The binder covered a surface of the Pseudomonadota UPF0311 protein CAK95_11420 formed mainly by two loops, one following a helix and the other lying near the C terminus, with a stretch near the N terminus at its edge. The binder itself was a helical minibinder of 78 residues. All structures and binding outcomes below were predicted by computation, not measured.

Target sequence: MDPVKPTLEFVFRIRMQLGIRQKFGPLPQGSTRGFVTAAGGTIEGPRLNGRVIPNSGGDWALYRDDHTVGFDARYMLEADDNTMIYMLNRGYRHAPPDTAARMEALDPSVDPSMYYMRVAPSFETPIGKHDWLTRTVIVGSARRNADHSIFDYYAVL

Starting binder sequence: KVPFTEKHRRFLEENRPYAREFAAFRDENPGLDLLQAVRGFREYLRREHGQLSEDDIDELLNFFQFMVKNGYAEELRQ

This is the structural model for those sequences.
């Protein structure tokens, strides 16, 4: 009996305006902690439109010694109808050592096929139009530009 | 120091006019840090080069940020 194969449906894109990424480490348990704040952003898509509330969050990523980055981000979102949405955005980036070093250098010749980068967010929002976010498994892909990051989110059906 | 490859050099030469404009923008705005310079130059490119798509602008700014961050800022001026 074959495994059930879920499908993906694009639901929204976030253009996240992040500040300067800082790091501190090594930590006593190993790894290095990253920190970056979010200055704001936009949300556009078939299922959600709105904004990232300015200065409402950031990403405290963990840079592991095995060339994995664990994302650990929190943001406040506001839908166009003014509904508040809390978002926890966790995931991973993993790449071979030389690719990881080039990504840290922001080398634009590194192409997405050279690494793994995926997120799986969770949400809290009041009962109403947007509460489908609280009962839907959502996954995403991410890419970094010089002055913002793009996250594309998909509902797992 | 991250290498500046032939692929990087080719992209720079294909986009030399924009690279010179970015260098000039930074010279005229010395108080801006790199992120601020990149954001300001995005608005400049939208205003002065309206034919560029947002994807074109992203690619240019990603490359120029890479150059400055990794010690290749003088190559922008050539």
């Amino acid at each position: 009996m074959d495994p059930v194969k879920p499908t993906l449906e694009f639901v929204f894109r976030i253009r996240m305006q992040l500040g300067i990424r800082q790091k501190f480490g090594p930590l006593p348990q190993g790894s290095t902690r990253g920190f970056v704040t979010a200055a704001g952003g936009t949300i556009e898509g078939p299922r959600l439109n709105g904004r990232v509330i300015p200065n409402s969050g950031g990403d405290w990523a963990l840079y592991r010694d095995d060339h994995t980055v664990g994302f650990d981000a929190r943001y406040m979102l506001e839908a166009d109808d003014n509904t508040m949405i809390y978002m926890l955005n966790r995931g991973y980036r993993h790449a071979p050592p030389d690719t990881a070093a080039r990504m840290e250098a922001l080398d634009p010749s590194v192409d997405p096929s050279m690494y793994y980068m995926r997120v799986a967010p969770s949400f809290e929002t009041p009962i109403g139009k947007h509460d489908w976010l609280t009962r839907t498994v959502i996954v995403g892909s991410a890419r970094r530009n010089a002055d913002h990051s793009i996250f594309d989110y998909y509902a797992v059906l | 120091k991250v290498p500046f490859t032939e692929k990087h050099r080719r992209f720079l030469e294909e986009n030399r006019p924009y690279a010179r404009e970015f260098a000039a923008f930074r010279d005229e705005n010395p108080g801006l840090d790199l992120l601020q310079a990149v954001r300001g130059f995005r608005e400049y490119l939208r205003r002065e080069h309206g034919q560029l798509s947002e994807d074109d602008i992203d690619e240019l700014l990603n490359f120029f940020q890479f150059m400055v961050k990794n010690g290749y800022a003088e190559e922008l001026r050539q």

Around the target's 145–147 loop, binder R42 formed a salt bridge with D147, and binder R39 hydrogen-bonded to the backbone of target L18 and D147. Binder L35 and V38, also on helix 2, added nonpolar contact, while D58, N62 and Q65 on helix 3 hydrogen-bonded to the same loop. The target's 105–109 segment was met by F63, Q65, F66, K69 and N70 of helix 3, and by V2, K7 and H8 near the binder's N terminus. Each design was made from, and compared with, the best one so far, called the baseline.

The first design changed D to Q at position 58, F to A at position 66 and N to A at position 70. With these substitutions, predicted binding fell sharply. Binder D58 had hydrogen-bonded to target N145, F66 had rested on target L106, D107 and P108, and N70 had bonded to the backbone of target A105. Alanine offers neither a broad ring nor a polar tip, which may explain the loss, but the variant could not be placed reliably on the target.

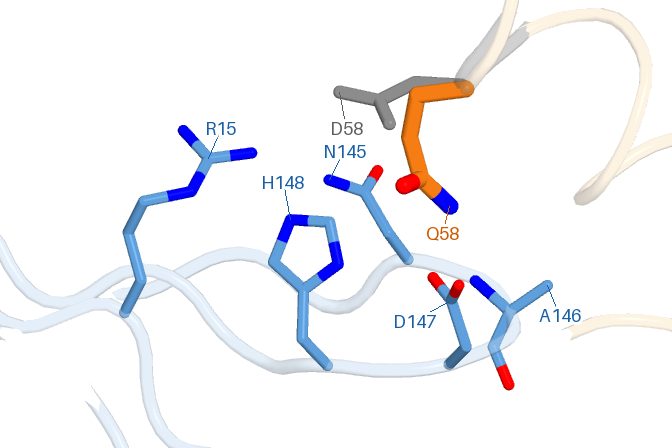
D to Q at binder position 58 beside target R15, N145 and D147, with the old side chain gray, the new one orange and target residues blue. Dashes in these pictures mark polar contacts in a single prediction; the text goes by what most predictions agree on, which may be fewer bonds.

Changing H to A at position 8, L to E at position 35 and R to A at position 42 seemed to hurt predicted binding severely. No dependable binding orientation emerged. The alanines removed the groups that had hydrogen-bonded and paired with target D147, while E35 put a negative charge where leucine had touched that aspartate, probably turning attraction into repulsion.

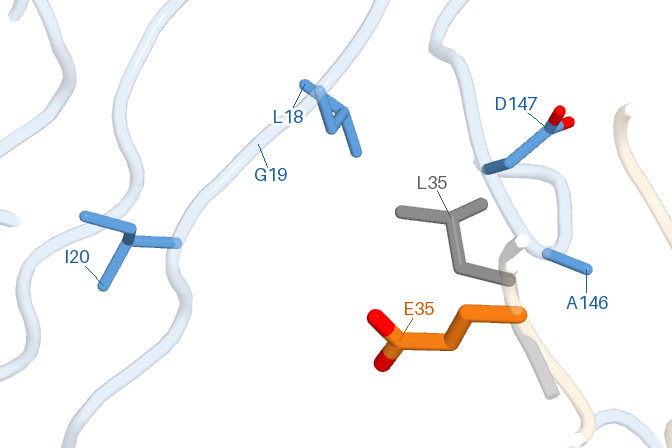
L to E at binder position 35, with target G19, I20 and D147.

In the design with R to A at position 42, F to V at position 66 and N to Y at position 70, the modelled interaction suffered greatly. The binder gave up its salt bridge to target D147, its ring against target L106 through P108, and the amide that bonded to target A105. The new complex was too uncertain to show which loss mattered most.

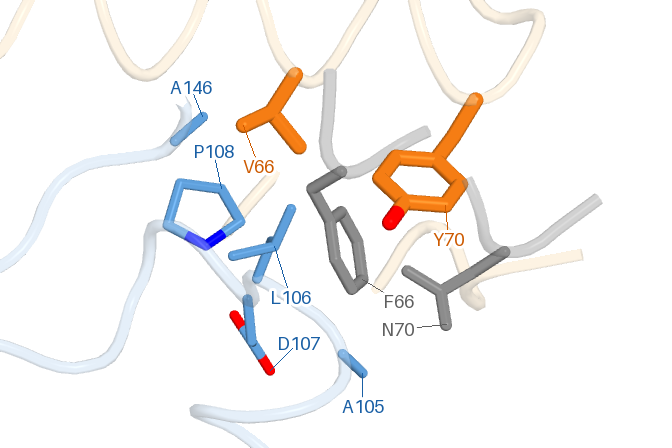
F to V at binder position 66 and N to Y at position 70, with target A105 through P108.

When R to M at position 42, L to V at position 61 and F to K at position 63 were applied, predicted binding dropped steeply, leaving no trustworthy arrangement. Methionine cannot replace arginine's charge beside target D147, and lysine is probably a poor stand-in for a ring lying on target P108. Binder L61 had only grazed target A146 and D147.

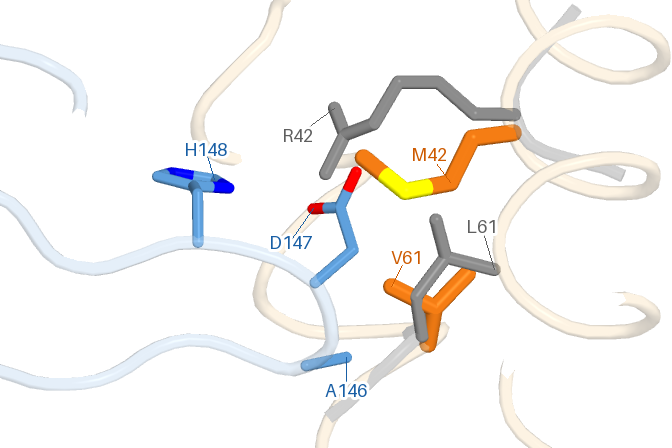
R to M at binder position 42 and L to V at position 61, with target A146, D147 and H148.

The pair Q to E at position 51 and Q to R at position 78 seemed not to matter for predicted binding. Neither loop position had lasting contact with the target before or after, which probably explains why new charges were tolerated. The starting binder remained the baseline.

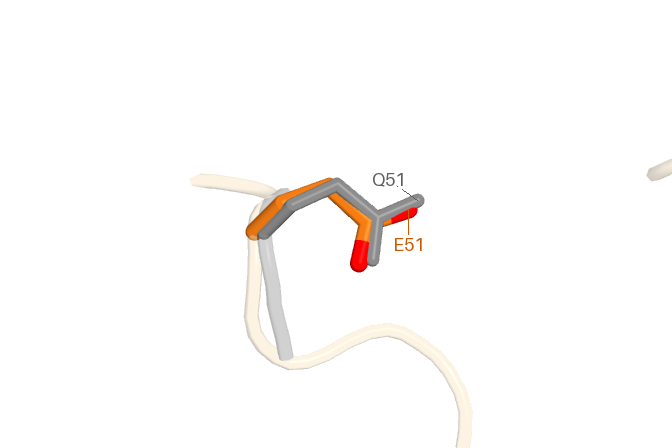
Q to E at binder position 51, with no target residue near enough to draw.

With H to K at position 8, Q to H at position 65 and E to D at position 74, the computed interaction was essentially unaffected. Binder K8 replaced a hydrogen bond to target D147's fellow aspartate, D107, with a salt bridge. Binder H65 still touched target L106 and A146 but lacked glutamine's backbone hydrogen bond, and position 74 stayed out of contact. Gains and losses may have balanced, and the substitutions were not kept.

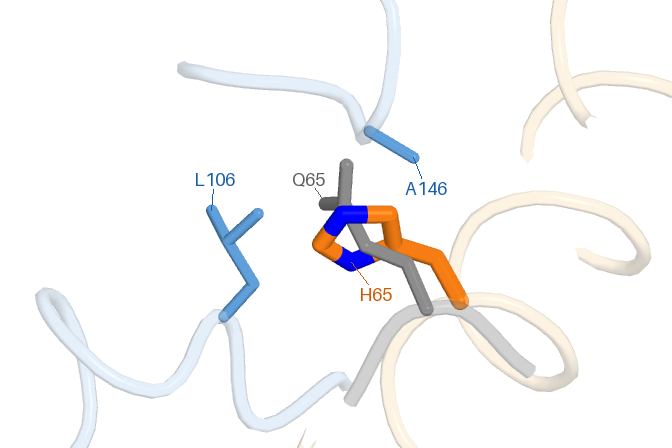
Q to H at binder position 65, with target L106 and A146.

Applying R to Y at position 39, L to V at position 61 and F to P at position 66 sent predicted binding far down. The variant's placement was unresolved. Tyrosine was unlikely to reproduce arginine's bonds to the backbone of target L18 and D147, while proline removed the ring facing target P108 and may have distorted helix 3.

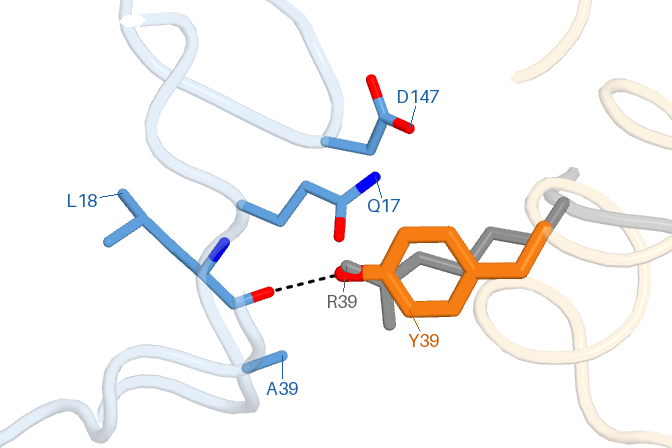
R to Y at binder position 39, with target Q17, L18 and D147.

The combination of L to V at position 35, R to K at position 39 and F to R at position 63 appeared very damaging to predicted binding, and no credible complex formed in the model. Valine has less reach toward target G19 and D147, lysine keeps arginine's charge without its forked array of hydrogen-bond donors, and R63 put a charge in place of the ring on target P108. Any of these could have contributed.

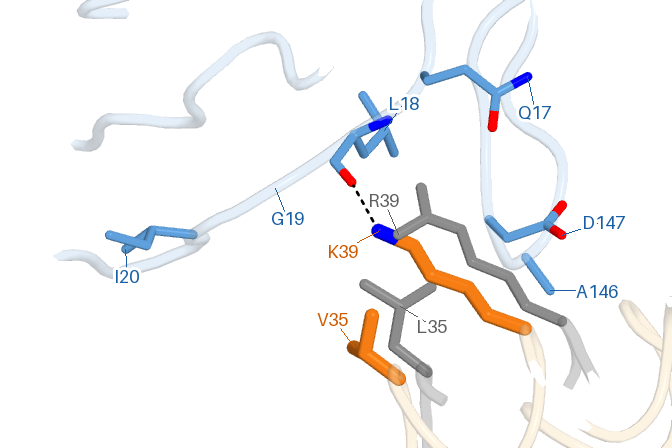
R to K at binder position 39 and L to V at position 35, with target L18, G19 and D147.

For the variant with Y to Q at position 44 and E to D at position 59, the predicted interaction was about the same. Although these positions lay on helices 2 and 3, neither the old nor the new side chains engaged the target consistently. The baseline was retained.

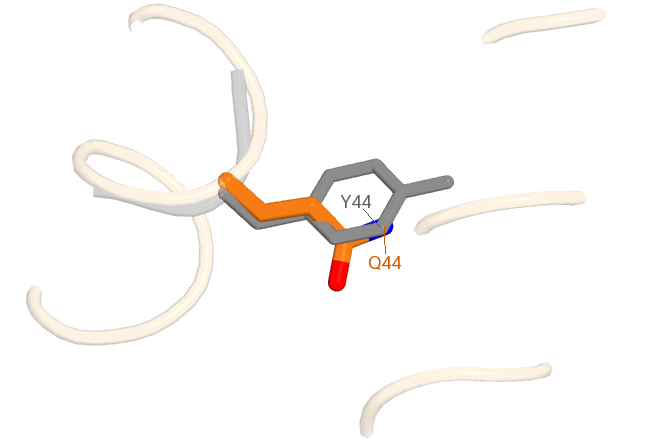
Y to Q at binder position 44, with no target residue close enough to show.

Once V to K at position 38 and R to V at position 39 were introduced, expected binding went down markedly. Binder V38 had fitted against target A146 and D147, where a long lysine might be crowded despite its favorable charge. A valine side chain at 39 cannot hydrogen-bond to the target backbone. Both readings were tentative, since the variant had no well-defined position.

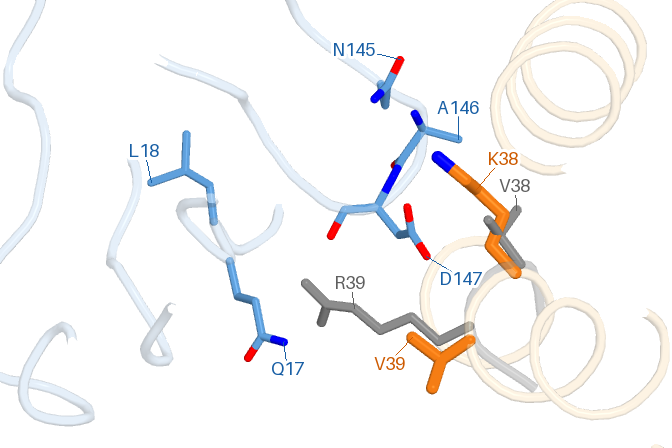
R to V at binder position 39 and V to K at position 38, overlaid on the baseline's pose, with target L18, A146 and D147.

Substituting Q to M at position 65 and K to M at position 69 seemed to make little difference to modelled binding. Binder M65 lost the hydrogen bond to target A146 but stayed against it and L106, while M69 touched target A105 as well as L106. Elsewhere, binder D58 gained a salt bridge with target R15. Nonpolar contact apparently sufficed at this edge, but the baseline did not change.

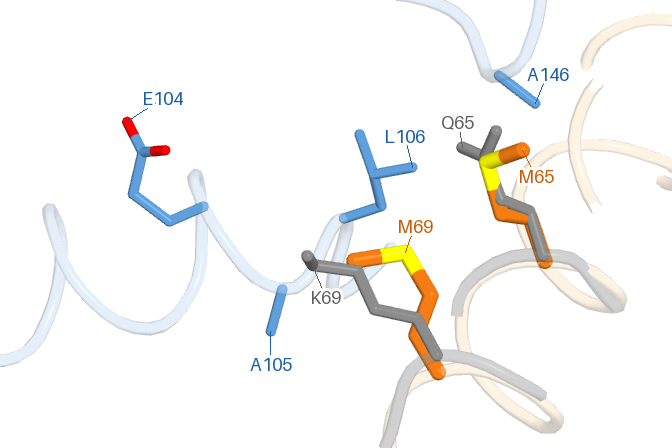
Q to M at binder position 65 and K to M at position 69, with target A105, L106 and A146.

With F to L at position 66 and K to H at position 69, the predicted interaction suffered, and the binder shifted on the target. Binder L66 met target S109 instead of L106 through P108, and H69 left target L106 to bond with D107 and touch P108. Binder D55 and D58 gained salt bridges to target arginines, but V2, K7 and H8 lost their earlier contacts. The ring at 66 may therefore have helped seat the binder, although it was not changed alone.

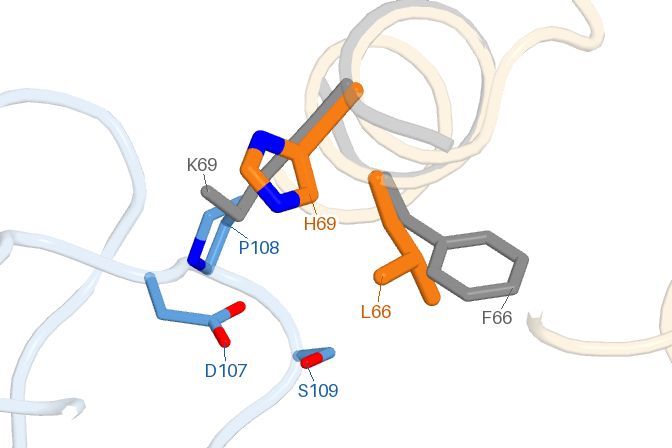
F to L at binder position 66 and K to H at position 69, with the old binder overlaid on the new pose beside target D107, P108 and S109.

The set H to A at position 8, N to H at position 29 and L to E at position 35 looked strongly detrimental to predicted binding and gave no reliable orientation. Binder N29 had made no regular target contact. The likelier causes were the lost hydrogen bond to target D107 and the acid introduced beside target D147. Keeping binder R42 this time did not prevent the decline.

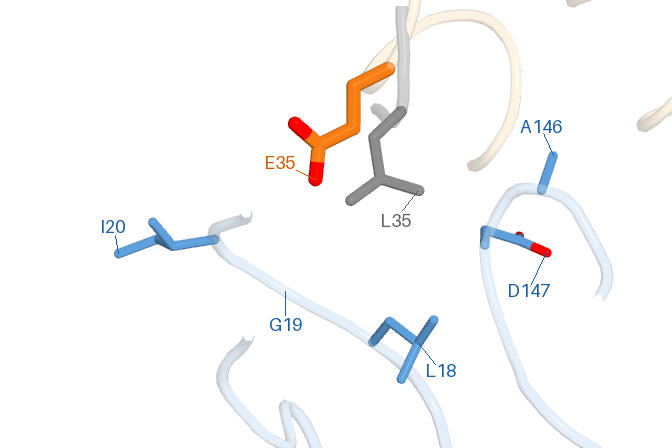
L to E at binder position 35, with target L18, G19 and D147.

In the variant carrying N to T at position 62 and F to Y at position 66, the computed interaction suffered heavily, and its geometry was uncertain. Binder N62 had hydrogen-bonded to target N145 and the backbone of A146, which the shorter threonine might not reach. The added hydroxyl at 66 might equally have fitted poorly against target L106 through P108.

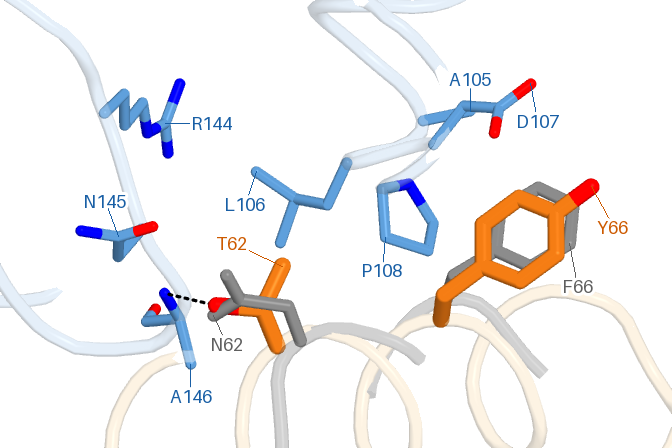
N to T at binder position 62 and F to Y at position 66, with target L106, P108, N145 and A146.

When K to R at position 1, F to Y at position 63 and Q to R at position 78 were applied, predicted binding went up. Binder Y63 kept an aromatic ring on target P108, and neither terminal residue held a contact. Binder H8 gained a hydrogen bond to target S109, V2 reached target R102 and D58 paired with target R15, while binder Q65 and F66 left target L106. Tyrosine may have subtly reseated the interface, but its effect was not isolated. All three substitutions entered the baseline.

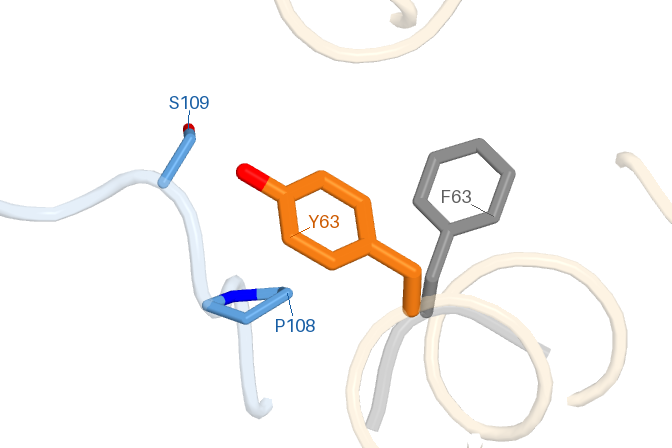
F to Y at binder position 63, with target P108 and S109.

Changing Q to E at position 51 and M to A at position 67 seemed to help predicted binding. Neither position contacted the target persistently, so direct contacts did not explain the gain. Binder F66 and K69 now touched target A105 and binder H8 settled against target S109, while Q65 lost its bond to target A146. Because E51 had appeared in a neutral design, the smaller residue at 67 was a plausible cause, though the background differed. Both substitutions were carried forward.

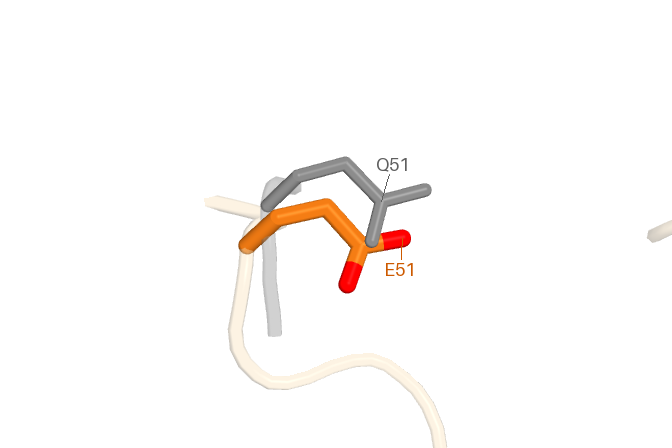
Q to E at binder position 51, with no target residue within drawing range.

With N to M at position 62 and Q to L at position 65, the modelled interaction weakened. Binder M62 lay against target P108, N145 and A146 but lost asparagine's hydrogen bonds to the latter two. Binder L65 added contact with target L106, while H8 lost its bond to target S109. Extra nonpolar contact apparently did not repay the polar losses, and the substitutions were dropped.

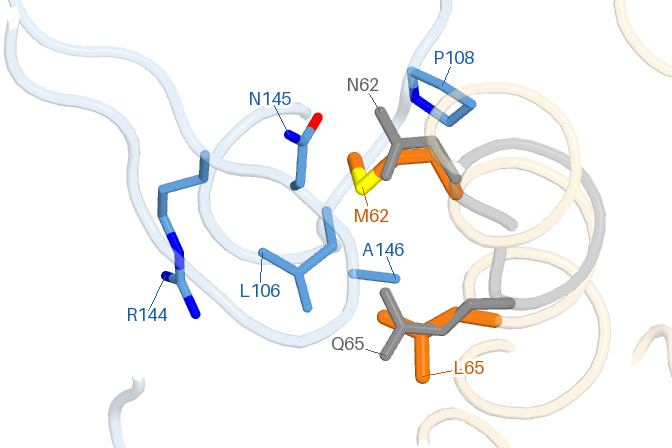
N to M at binder position 62 and Q to L at position 65, with target L106, P108, N145 and A146.

The best design overall carried R1, E51, Y63, A67 and R78. It was predicted to bind far better than the starting binder, with a confidently modelled interface.

Final binder sequence: RVPFTEKHRRFLEENRPYAREFAAFRDENPGLDLLQAVRGFREYLRREHGELSEDDIDELLNYFQFAVKNGYAEELRR

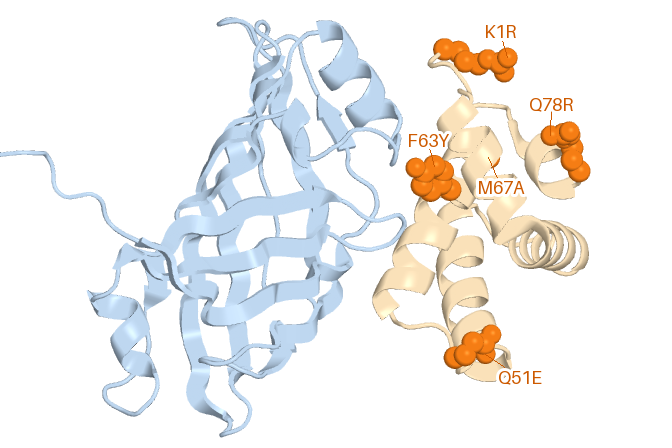
The whole final complex, with the target pale blue, the binder pale orange and side chains that differ from the start as orange spheres.

The predictions favored a binder that met the target's 145–147 loop with matched polar groups. These were arginine at 42 for the charge of target D147, arginine at 39 for target Q17 and the backbone of L18 and D147, asparagine at 62 for target N145 and A146, and aspartate at 58 for target N145 and R15. Nonpolar binder L35 and V38 flanked this network. On the target's 105–109 segment, the favored arrangement placed tyrosine at 63 and phenylalanine at 66 against P108, with hydrogen-bonding side chains at 8 and 70. Because substitutions always came in groups, these individual roles remained inferences.

Binder positions 65 and 69 accepted methionine, and positions outside the interface were often tolerant, with alanine at 67 a possible indirect help. The predictions disfavored designs that put an acid at 35 beside target D147, replaced R39, R42 or N62, introduced a positive charge at 63, or exchanged F66 for any alternative tried.